# An antibody Fv against a DUF1330 protein

The starting design is an antibody Fv that finds no settled position on its target, a DUF1330 domain-containing protein from Pseudomonadota. All structures and outcomes here are computed, not measured, with rankings drawn from the predicted interfaces.

Target: MHLIEILLPLRDADGEAFPAEYYDDLAQHLTDKFGGVTSFLRAPAEGRWHGGGATQREDIAVMEVMARSFDREWWAALKNELTAKFRQEELIVRCQMVELL

Starting design: VH: QVQLQQSGPGLVKPSQTLSLTCGISGDSISRDDDSWNWLRQSPSRGLEWLGRTYVGSRRFNDYAVSMKSRITINPDTSRNQFSLQLNSVTPEDTAVYYCARRKVVRIGGIQRVKMVWGRGTLVTVSS VL: QSVLTQPPSASGTPGQRVTISCSGSSSNIGSFSVNWYQQVPGKPPKLLIYYSDQRPSGVSDRFSGSKSGTSASLAISGLQSEDEADYYCEAKDYRSGGRVFGGGTKLTVL

A model of the two together, with the target as the first chain:
Amino acid sequence: MHLIEILLPLRDADGEAFPAEYYDDLAQHLTDKFGGVTSFLRAPAEGRWHGGGATQREDIAVMEVMARSFDREWWAALKNELTAKFRQEELIVRCQMVELL
Amino acid sequence: QVQLQQSGPGLVKPSQTLSLTCGISGDSISRDDDSWNWLRQSPSRGLEWLGRTYVGSRRFNDYAVSMKSRITINPDTSRNQFSLQLNSVTPEDTAVYYCARRKVVRIGGIQRVKMVWGRGTLVTVSS
Amino acid sequence: QSVLTQPPSASGTPGQRVTISCSGSSSNIGSFSVNWYQQVPGKPPKLLIYYSDQRPSGVSDRFSGSKSGTSASLAISGLQSEDEADYYCEAKDYRSGGRVFGGGTKLTVL
């Protein structure tokens, strides 16, 4: 089983919350494809940006899916779409192998 | 104090490129919390936001969808300025053009916004 | 046509309270905060309200902003002759890509 996590900002560069539809549409899309999604807020420790040097203290939304297979091309396309939508230089999408007991 | 000094020709012929420059004095263009904006104002269209650039640790340009095919905003950090280029102009592009800095400042978890505007440059598009 | 709708004019007498409305949609005011600008003839706009209800330093507390649903309001209490100006609302809009303005309201102090 693959655990895939999408790390999303809660505020844009203007300090405004992104529209709720951005998160709702993504959650619906992931549910339609993988049968479910878990979303939660991760308490801010530090959000660090490559090349920025400054530590930013922001809440991050995390969306998780469990998948039996990992289609790298599909996830790369989604990452690129989300990177543009959330106006990020590079959005984090990460995958790890997990065993269900 | 931060001041914005606009320069560029006031008359441009149709189909040519409109080019304006906004010079910054009293601060650096390369601040993380600043966006550098171009706007315009005309009697027929009112106020319009054209686009912006971020130059600090985040480098990102953002353009109005209606302008995306014709507009370029370029920072020049060595000269502490940023430019507007608008291609293929028509008389409908006649307006007063403004540059502006929008700064988001965080103090004790509170976000505040400050803005500084250039004086404006009237650009007439006519033969 | 402006994306946000404002009345083209408003008026009041010194000391009165005047409100200026701004109507938008779910893709702008319904999703994002509203900013207000004051423009005196011959000068660039000046930021008056940001994040819907916050004032920059140097802006009188006679100015206040609010929003509800897809509409916003600027209130000016204790109206003064120097308040005579054009007022613009503005918000981000995720459909048109960027920031959109109202058509402006000319405030006359009688």

Binder residues carry H: or L: for the heavy or light chain, and target residues have no prefix. Numbering is sequential along each chain. Each design is made from, and compared with, the best design so far.

## The binder's CDR loops

Design 1, L:S31Y/L:S33F, ranks lower than the start. Two small CDR-L1 serines become aromatic rings, but the placement stays uncertain, so no contact explains the drop.

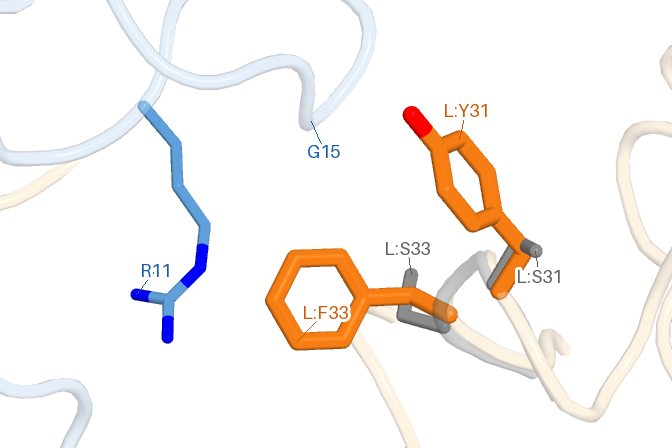
L:S31Y/L:S33F near target Arg11 and Gly15, with the old binder overlaid on the new pose, old side chains gray, new ones orange and target residues blue. The close-ups each come from a single predicted structure, whose polar contacts are dashed; the text goes by what most predictions agree on, which may be fewer bonds.

Design 2, H:R58K/H:F60R/H:Q111L, is predicted to bind more weakly. CDR-H2 gains a positive charge in place of a ring and CDR-H3 becomes more hydrophobic, without yielding a dependable pose.

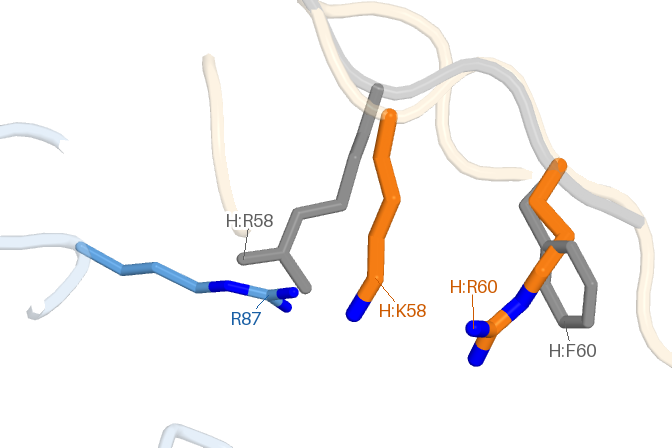
H:R58K and H:F60R near target Arg87, with the old binder overlaid on the new pose.

With H:R52Y/L:K92R, design 3 ranks lower. It removes a charge from CDR-H2 and enlarges a basic side chain in CDR-L3. Neither position has reliable contacts to interpret.

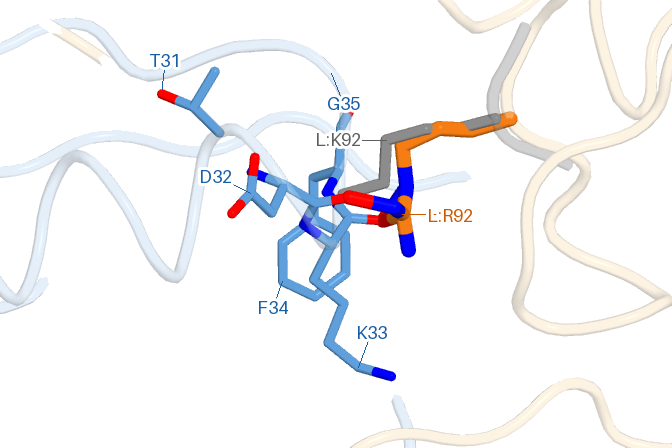
L:K92R with target Thr31 through Gly35, the old binder overlaid on the new pose.

Design 4, H:R102M/H:V105I/L:F32R, ranks about level with the start. In CDR-H3, H:Met102 has no lasting partner and H:Ile105 grazes Glu89, while L:Arg32 in CDR-L1 brushes Glu16. Such faint contacts apparently add little, and the swaps are not kept.

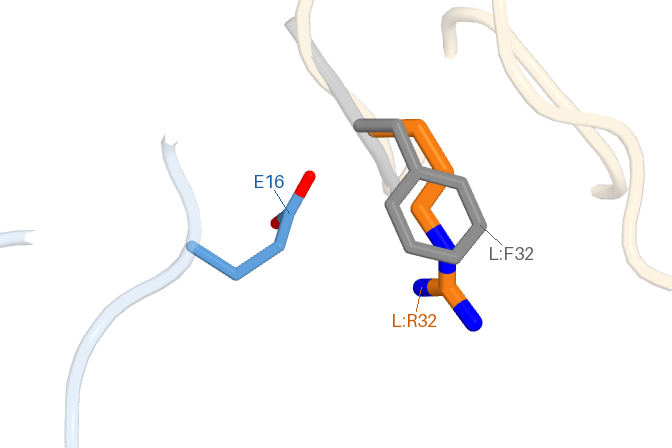
L:F32R beside target Glu16, with the old binder overlaid on the new pose.

Predicted binding is weaker for design 5, H:S57G/L:S33G. Glycine removes a hydroxyl from both CDR-H2 and CDR-L1 and may loosen them, but the pose is too uncertain to show a cause.

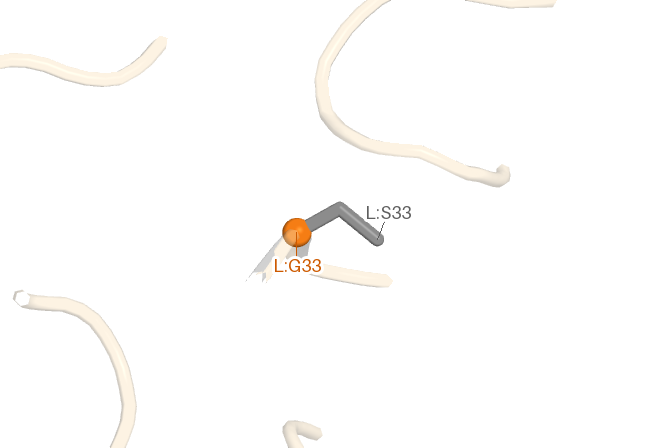
L:S33G, with the old binder overlaid on the new pose and no target residue close enough to draw.

Design 6, L:Y51W/L:K92R, also ranks lower. Larger side chains in CDR-L2 and CDR-L3 leave the Fv without a defined position.

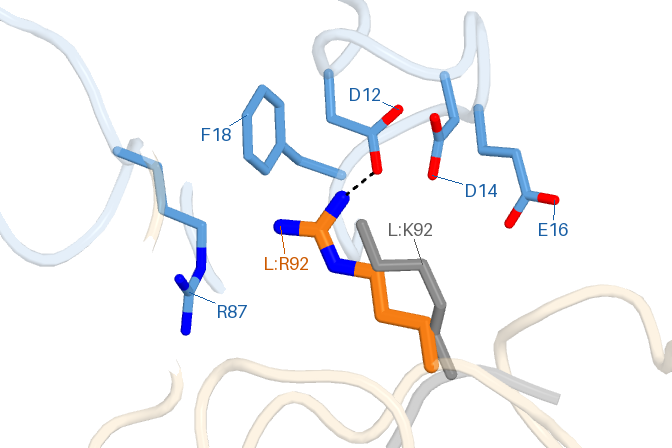
L:K92R with target Asp12, Asp14, Glu16, Phe18 and Arg87.

H:Q111W/L:S31I/L:R99S gives design 7, which is predicted to bind more weakly. Hydrophobic bulk enters CDR-H3 and CDR-L1, and CDR-L3 loses a charge. The placement remains unresolved.

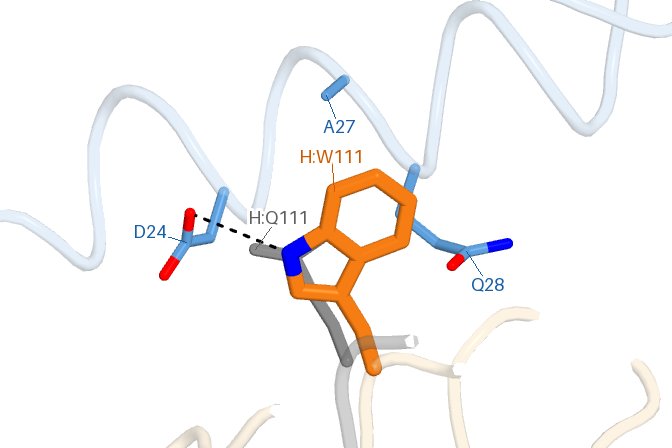
H:Q111W near target Asp24, Ala27 and Gln28, with the old binder overlaid on the new pose.

Design 8, H:Q111L/L:F32M/L:G97Q, is predicted to bind far more tightly and becomes the best design so far. The Fv now has a defined pose. H:Leu111 in CDR-H3 lies against Arg11 and Gly15, L:Met32 in CDR-L1 rests on Glu16 and Pro19, and L:Gln97 in CDR-L3 meets Arg87 on a second target loop.

Leucine and flexible methionine plausibly suit the exposed backbone, the proline ring and the carbon stems of charged residues, while glutamine offers reach that glycine lacks. No single swap can take the credit, and H:Q111L did not suffice alongside the other swaps of design 2.

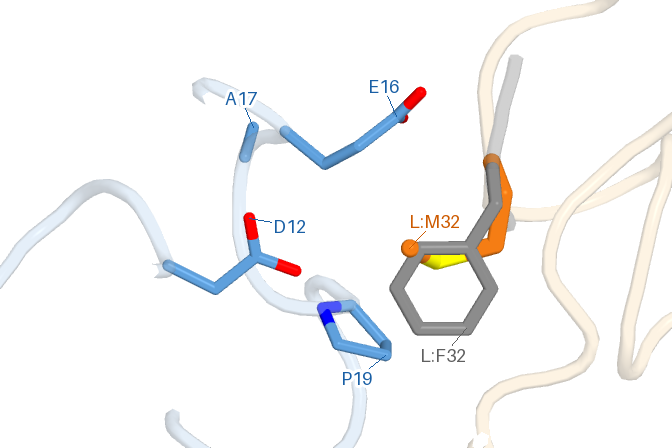
L:F32M with target Asp12, Glu16, Ala17 and Pro19.

## The heavy chain across Asp14 and Arg87

Design 9, H:V55F/H:R58K, leaves the ranking about unchanged. In CDR-H2, H:Arg58 hydrogen-bonds to the Arg87 backbone and leans on Gln88, whereas the shorter lysine holds neither contact. Position 55 has no persistent partner with either side chain.

Elsewhere, H:Ser57 gains contact with Glu89, H:Tyr54 loses its hydrogen bond to Asp14, and L:Tyr94 leaves Tyr22. These contacts seem dispensable or offset, and design 8 stays.

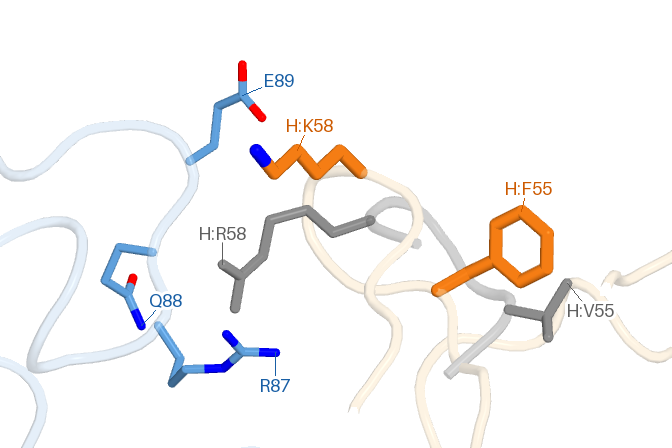
H:V55F/H:R58K with target Arg87, Gln88 and Glu89.

Design 10, H:S35R/H:Y54I, ranks far lower. Before the swaps, H:Ser35 in CDR-H1 just reaches Asp14, and H:Tyr54 in CDR-H2 covers Ala13 and Asp14 while hydrogen-bonding to the latter. Afterward, the defined pose is gone. Arginine complements aspartate in charge but may be too large here, and isoleucine lacks the broad face of tyrosine. Either could be responsible.

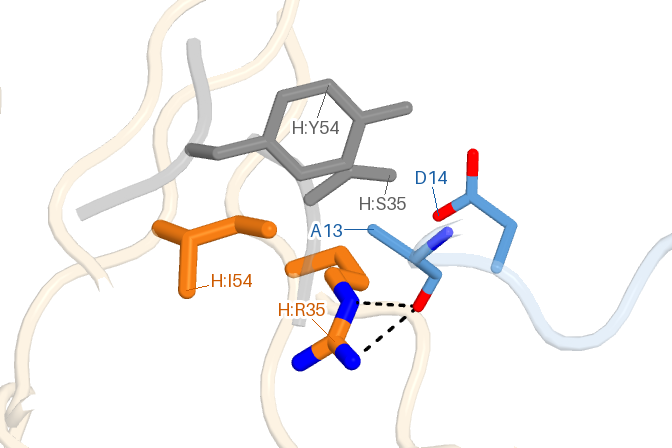
H:S35R/H:Y54I with target Ala13 and Asp14.

For design 11, H:S30T/H:R58K/L:R95I, predicted binding is much the same. H:Lys58 hydrogen-bonds to Gln88, replacing the arginine's bond to the Arg87 backbone. The swapped positions in CDR-H1 and CDR-L3 have no regular target contact before or after, which may explain their apparent tolerance. Design 8 remains the reference.

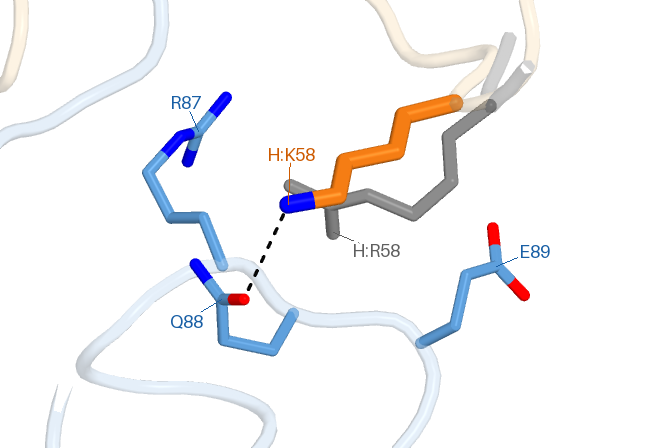
H:R58K beside target Arg87, Gln88 and Glu89.

Design 12, H:D33G/H:R58K/H:V113I, ranks higher and becomes the best design so far. H:Lys58 only skims Arg87, Gln88 and Glu89. The longer H:Ile113 in CDR-H3 just reaches Asp14, and position 33 in CDR-H1 still has no steady partner. H:Phe60 gains contact with Ala13, but H:Tyr54 loses its Asp14 hydrogen bond and H:Arg52 approaches the like-charged Arg87.

These contacts do not clearly explain the gain. Since H:R58K appeared in two level designs, the other swaps may matter more, perhaps by removing a negative charge from a binder facing an acidic loop or by reshaping the CDRs.

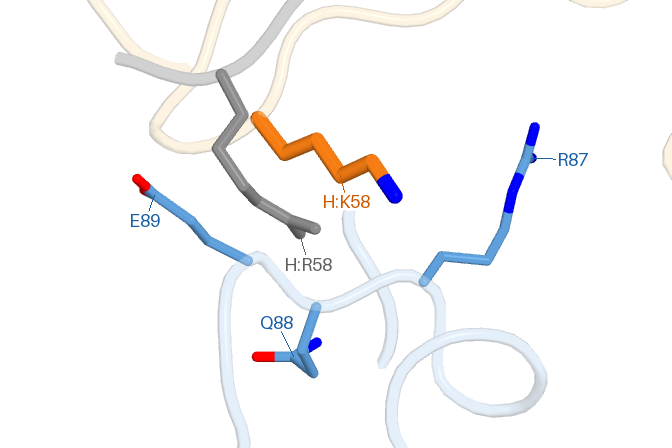
H:R58K with target Arg87, Gln88 and Glu89.

## The acidic loop and its surroundings

Design 13, H:N61E/L:S33Y, is predicted to bind more weakly than design 12. Position 61 in CDR-H2 only brushes Arg87, and glutamate forms no salt bridge there. L:Ser33 makes two hydrogen bonds with Glu16, one involving backbone. Tyrosine keeps that one but trades the other for packing.

H:Leu111 also loses Gly15, L:Tyr51 shifts its hydrogen bond from the Asp14 backbone to that of Gly15, and H:Arg102 gains packing against Asp14. The ring may be disturbing a fit that suits a small hydroxyl side chain, although its effect is not isolated.

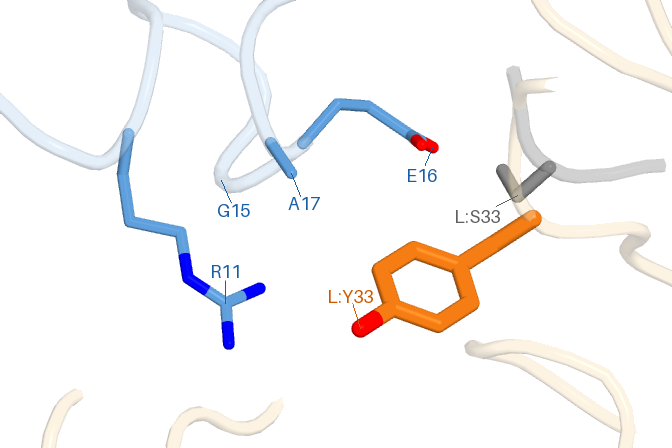
L:S33Y with target Arg11, Gly15, Glu16 and Ala17.

With H:Y54V/H:R102N, design 14 ranks lower. Valine gives up the tyrosine's contact with Ala13. H:Arg102 in CDR-H3 both forms a salt bridge with Asp14 and hydrogen-bonds to its backbone, while neutral asparagine keeps only a hydrogen bond.

L:Lys92 gains packing on Asp14 and a salt bridge with Glu16, L:Met32 picks up Pro19, and H:Arg52 moves away from Arg87. Those changes apparently fail to compensate. Both designs that replace H:Tyr54 rank lower, though each carries a second swap.

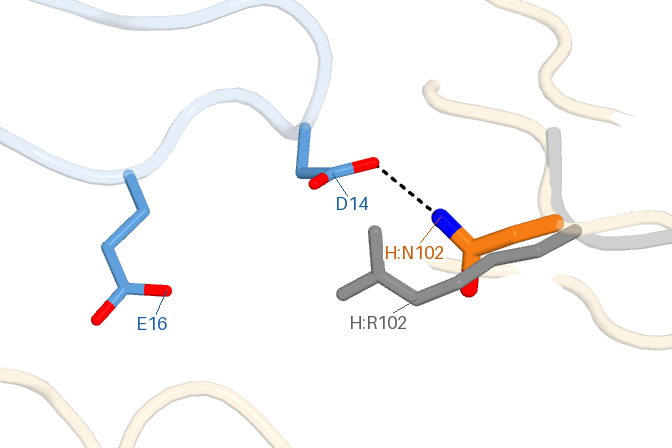
H:R102N with target Asp14 and Glu16.

Design 15, H:F60S/H:L111G, is predicted to bind far more weakly. H:Phe60 in CDR-H2 spans Ala13 and Arg87, and H:Leu111 covers Arg11 and Gly15. With both cut back, the Fv no longer settles into a pose. This suggests that nonpolar packing at one or both positions helps hold it in place.

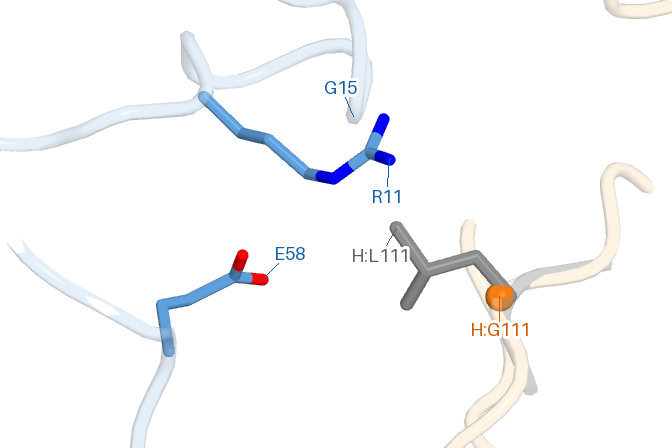
H:L111G with target Arg11, Gly15 and Glu58, the variant overlaid on the earlier design's pose.

Design 16, H:V55F/H:F60L, ranks higher than design 12, and both swaps are kept. H:Leu60 gives up Ala13 but still rests against Arg87, and L:Met32 gains contact with Pro19. H:Phe55, like the valine before it, has no steady target contact.

A smaller hydrophobic side chain at 60 may let the Fv seat better while still covering the arginine. H:V55F brought no gain in design 9, but that was a different background, so an indirect contribution remains possible.

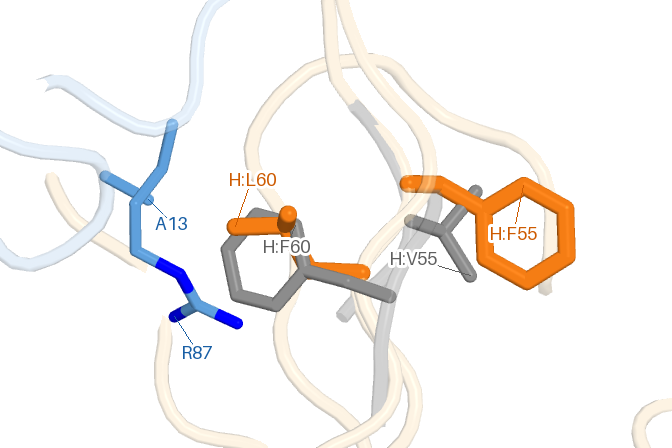
H:V55F/H:F60L with target Ala13 and Arg87.

## The whole interface

Design 16 is the best overall and is predicted to bind far more tightly than the start, with moderate confidence in its modelled interface. It carries H:D33G/H:V55F/H:R58K/H:F60L/H:Q111L/H:V113I and L:F32M/L:G97Q.

Final design: VH: QVQLQQSGPGLVKPSQTLSLTCGISGDSISRDGDSWNWLRQSPSRGLEWLGRTYFGSKRLNDYAVSMKSRITINPDTSRNQFSLQLNSVTPEDTAVYYCARRKVVRIGGILRIKMVWGRGTLVTVSS VL: QSVLTQPPSASGTPGQRVTISCSGSSSNIGSMSVNWYQQVPGKPPKLLIYYSDQRPSGVSDRFSGSKSGTSASLAISGLQSEDEADYYCEAKDYRSQGRVFGGGTKLTVL

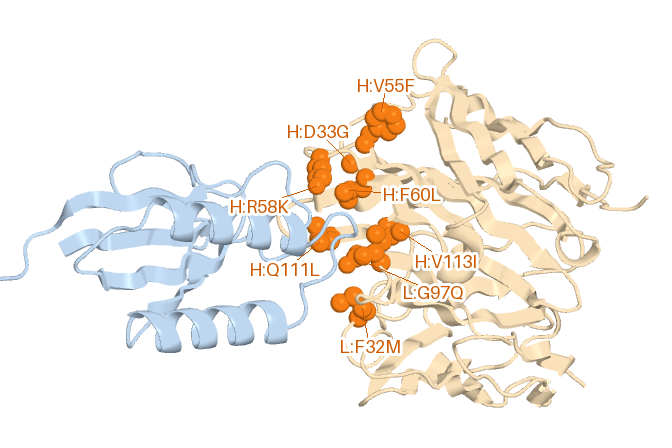
The final complex, with the target pale blue, the binder pale orange and side chains that differ from the start as orange spheres.

The predictions favor a binder that surrounds the target's acidic loop, Arg11 to Pro19, with basic side chains. Asp14 is central, forming salt bridges with H:Arg52, H:Arg102, L:Lys92 and L:Arg99, and its backbone hydrogen-bonds with H:Arg102 and L:Tyr51. L:Lys92 also pairs with Asp12, and H:Arg106 reaches Glu58 on another loop. Small, polar L:Ser33 suits Glu16, while L:Tyr94 lies on Pro19 and hydrogen-bonds to Glu21 in the adjoining helix.

Around these polar contacts, the models favor fitted packing: leucine at H:111 over Arg11 and Gly15, methionine at L:32 over Glu16 and Pro19, tyrosine at H:54 over Ala13, and H:Val104 against Asp14. Arg87 provides a second anchor, met by hydrophobic H:Leu60, hydrogen-bonding L:Gln97 and acidic framework residue H:Asp62. Beside it, H:58 tolerates arginine or lysine.

Although the swaps were tested only in combination, the predictions argue against stripping side chains from H:60 and H:111, replacing H:Tyr54 with a branched aliphatic residue, removing the H:Arg102 charge, or adding bulk at H:35 and L:33.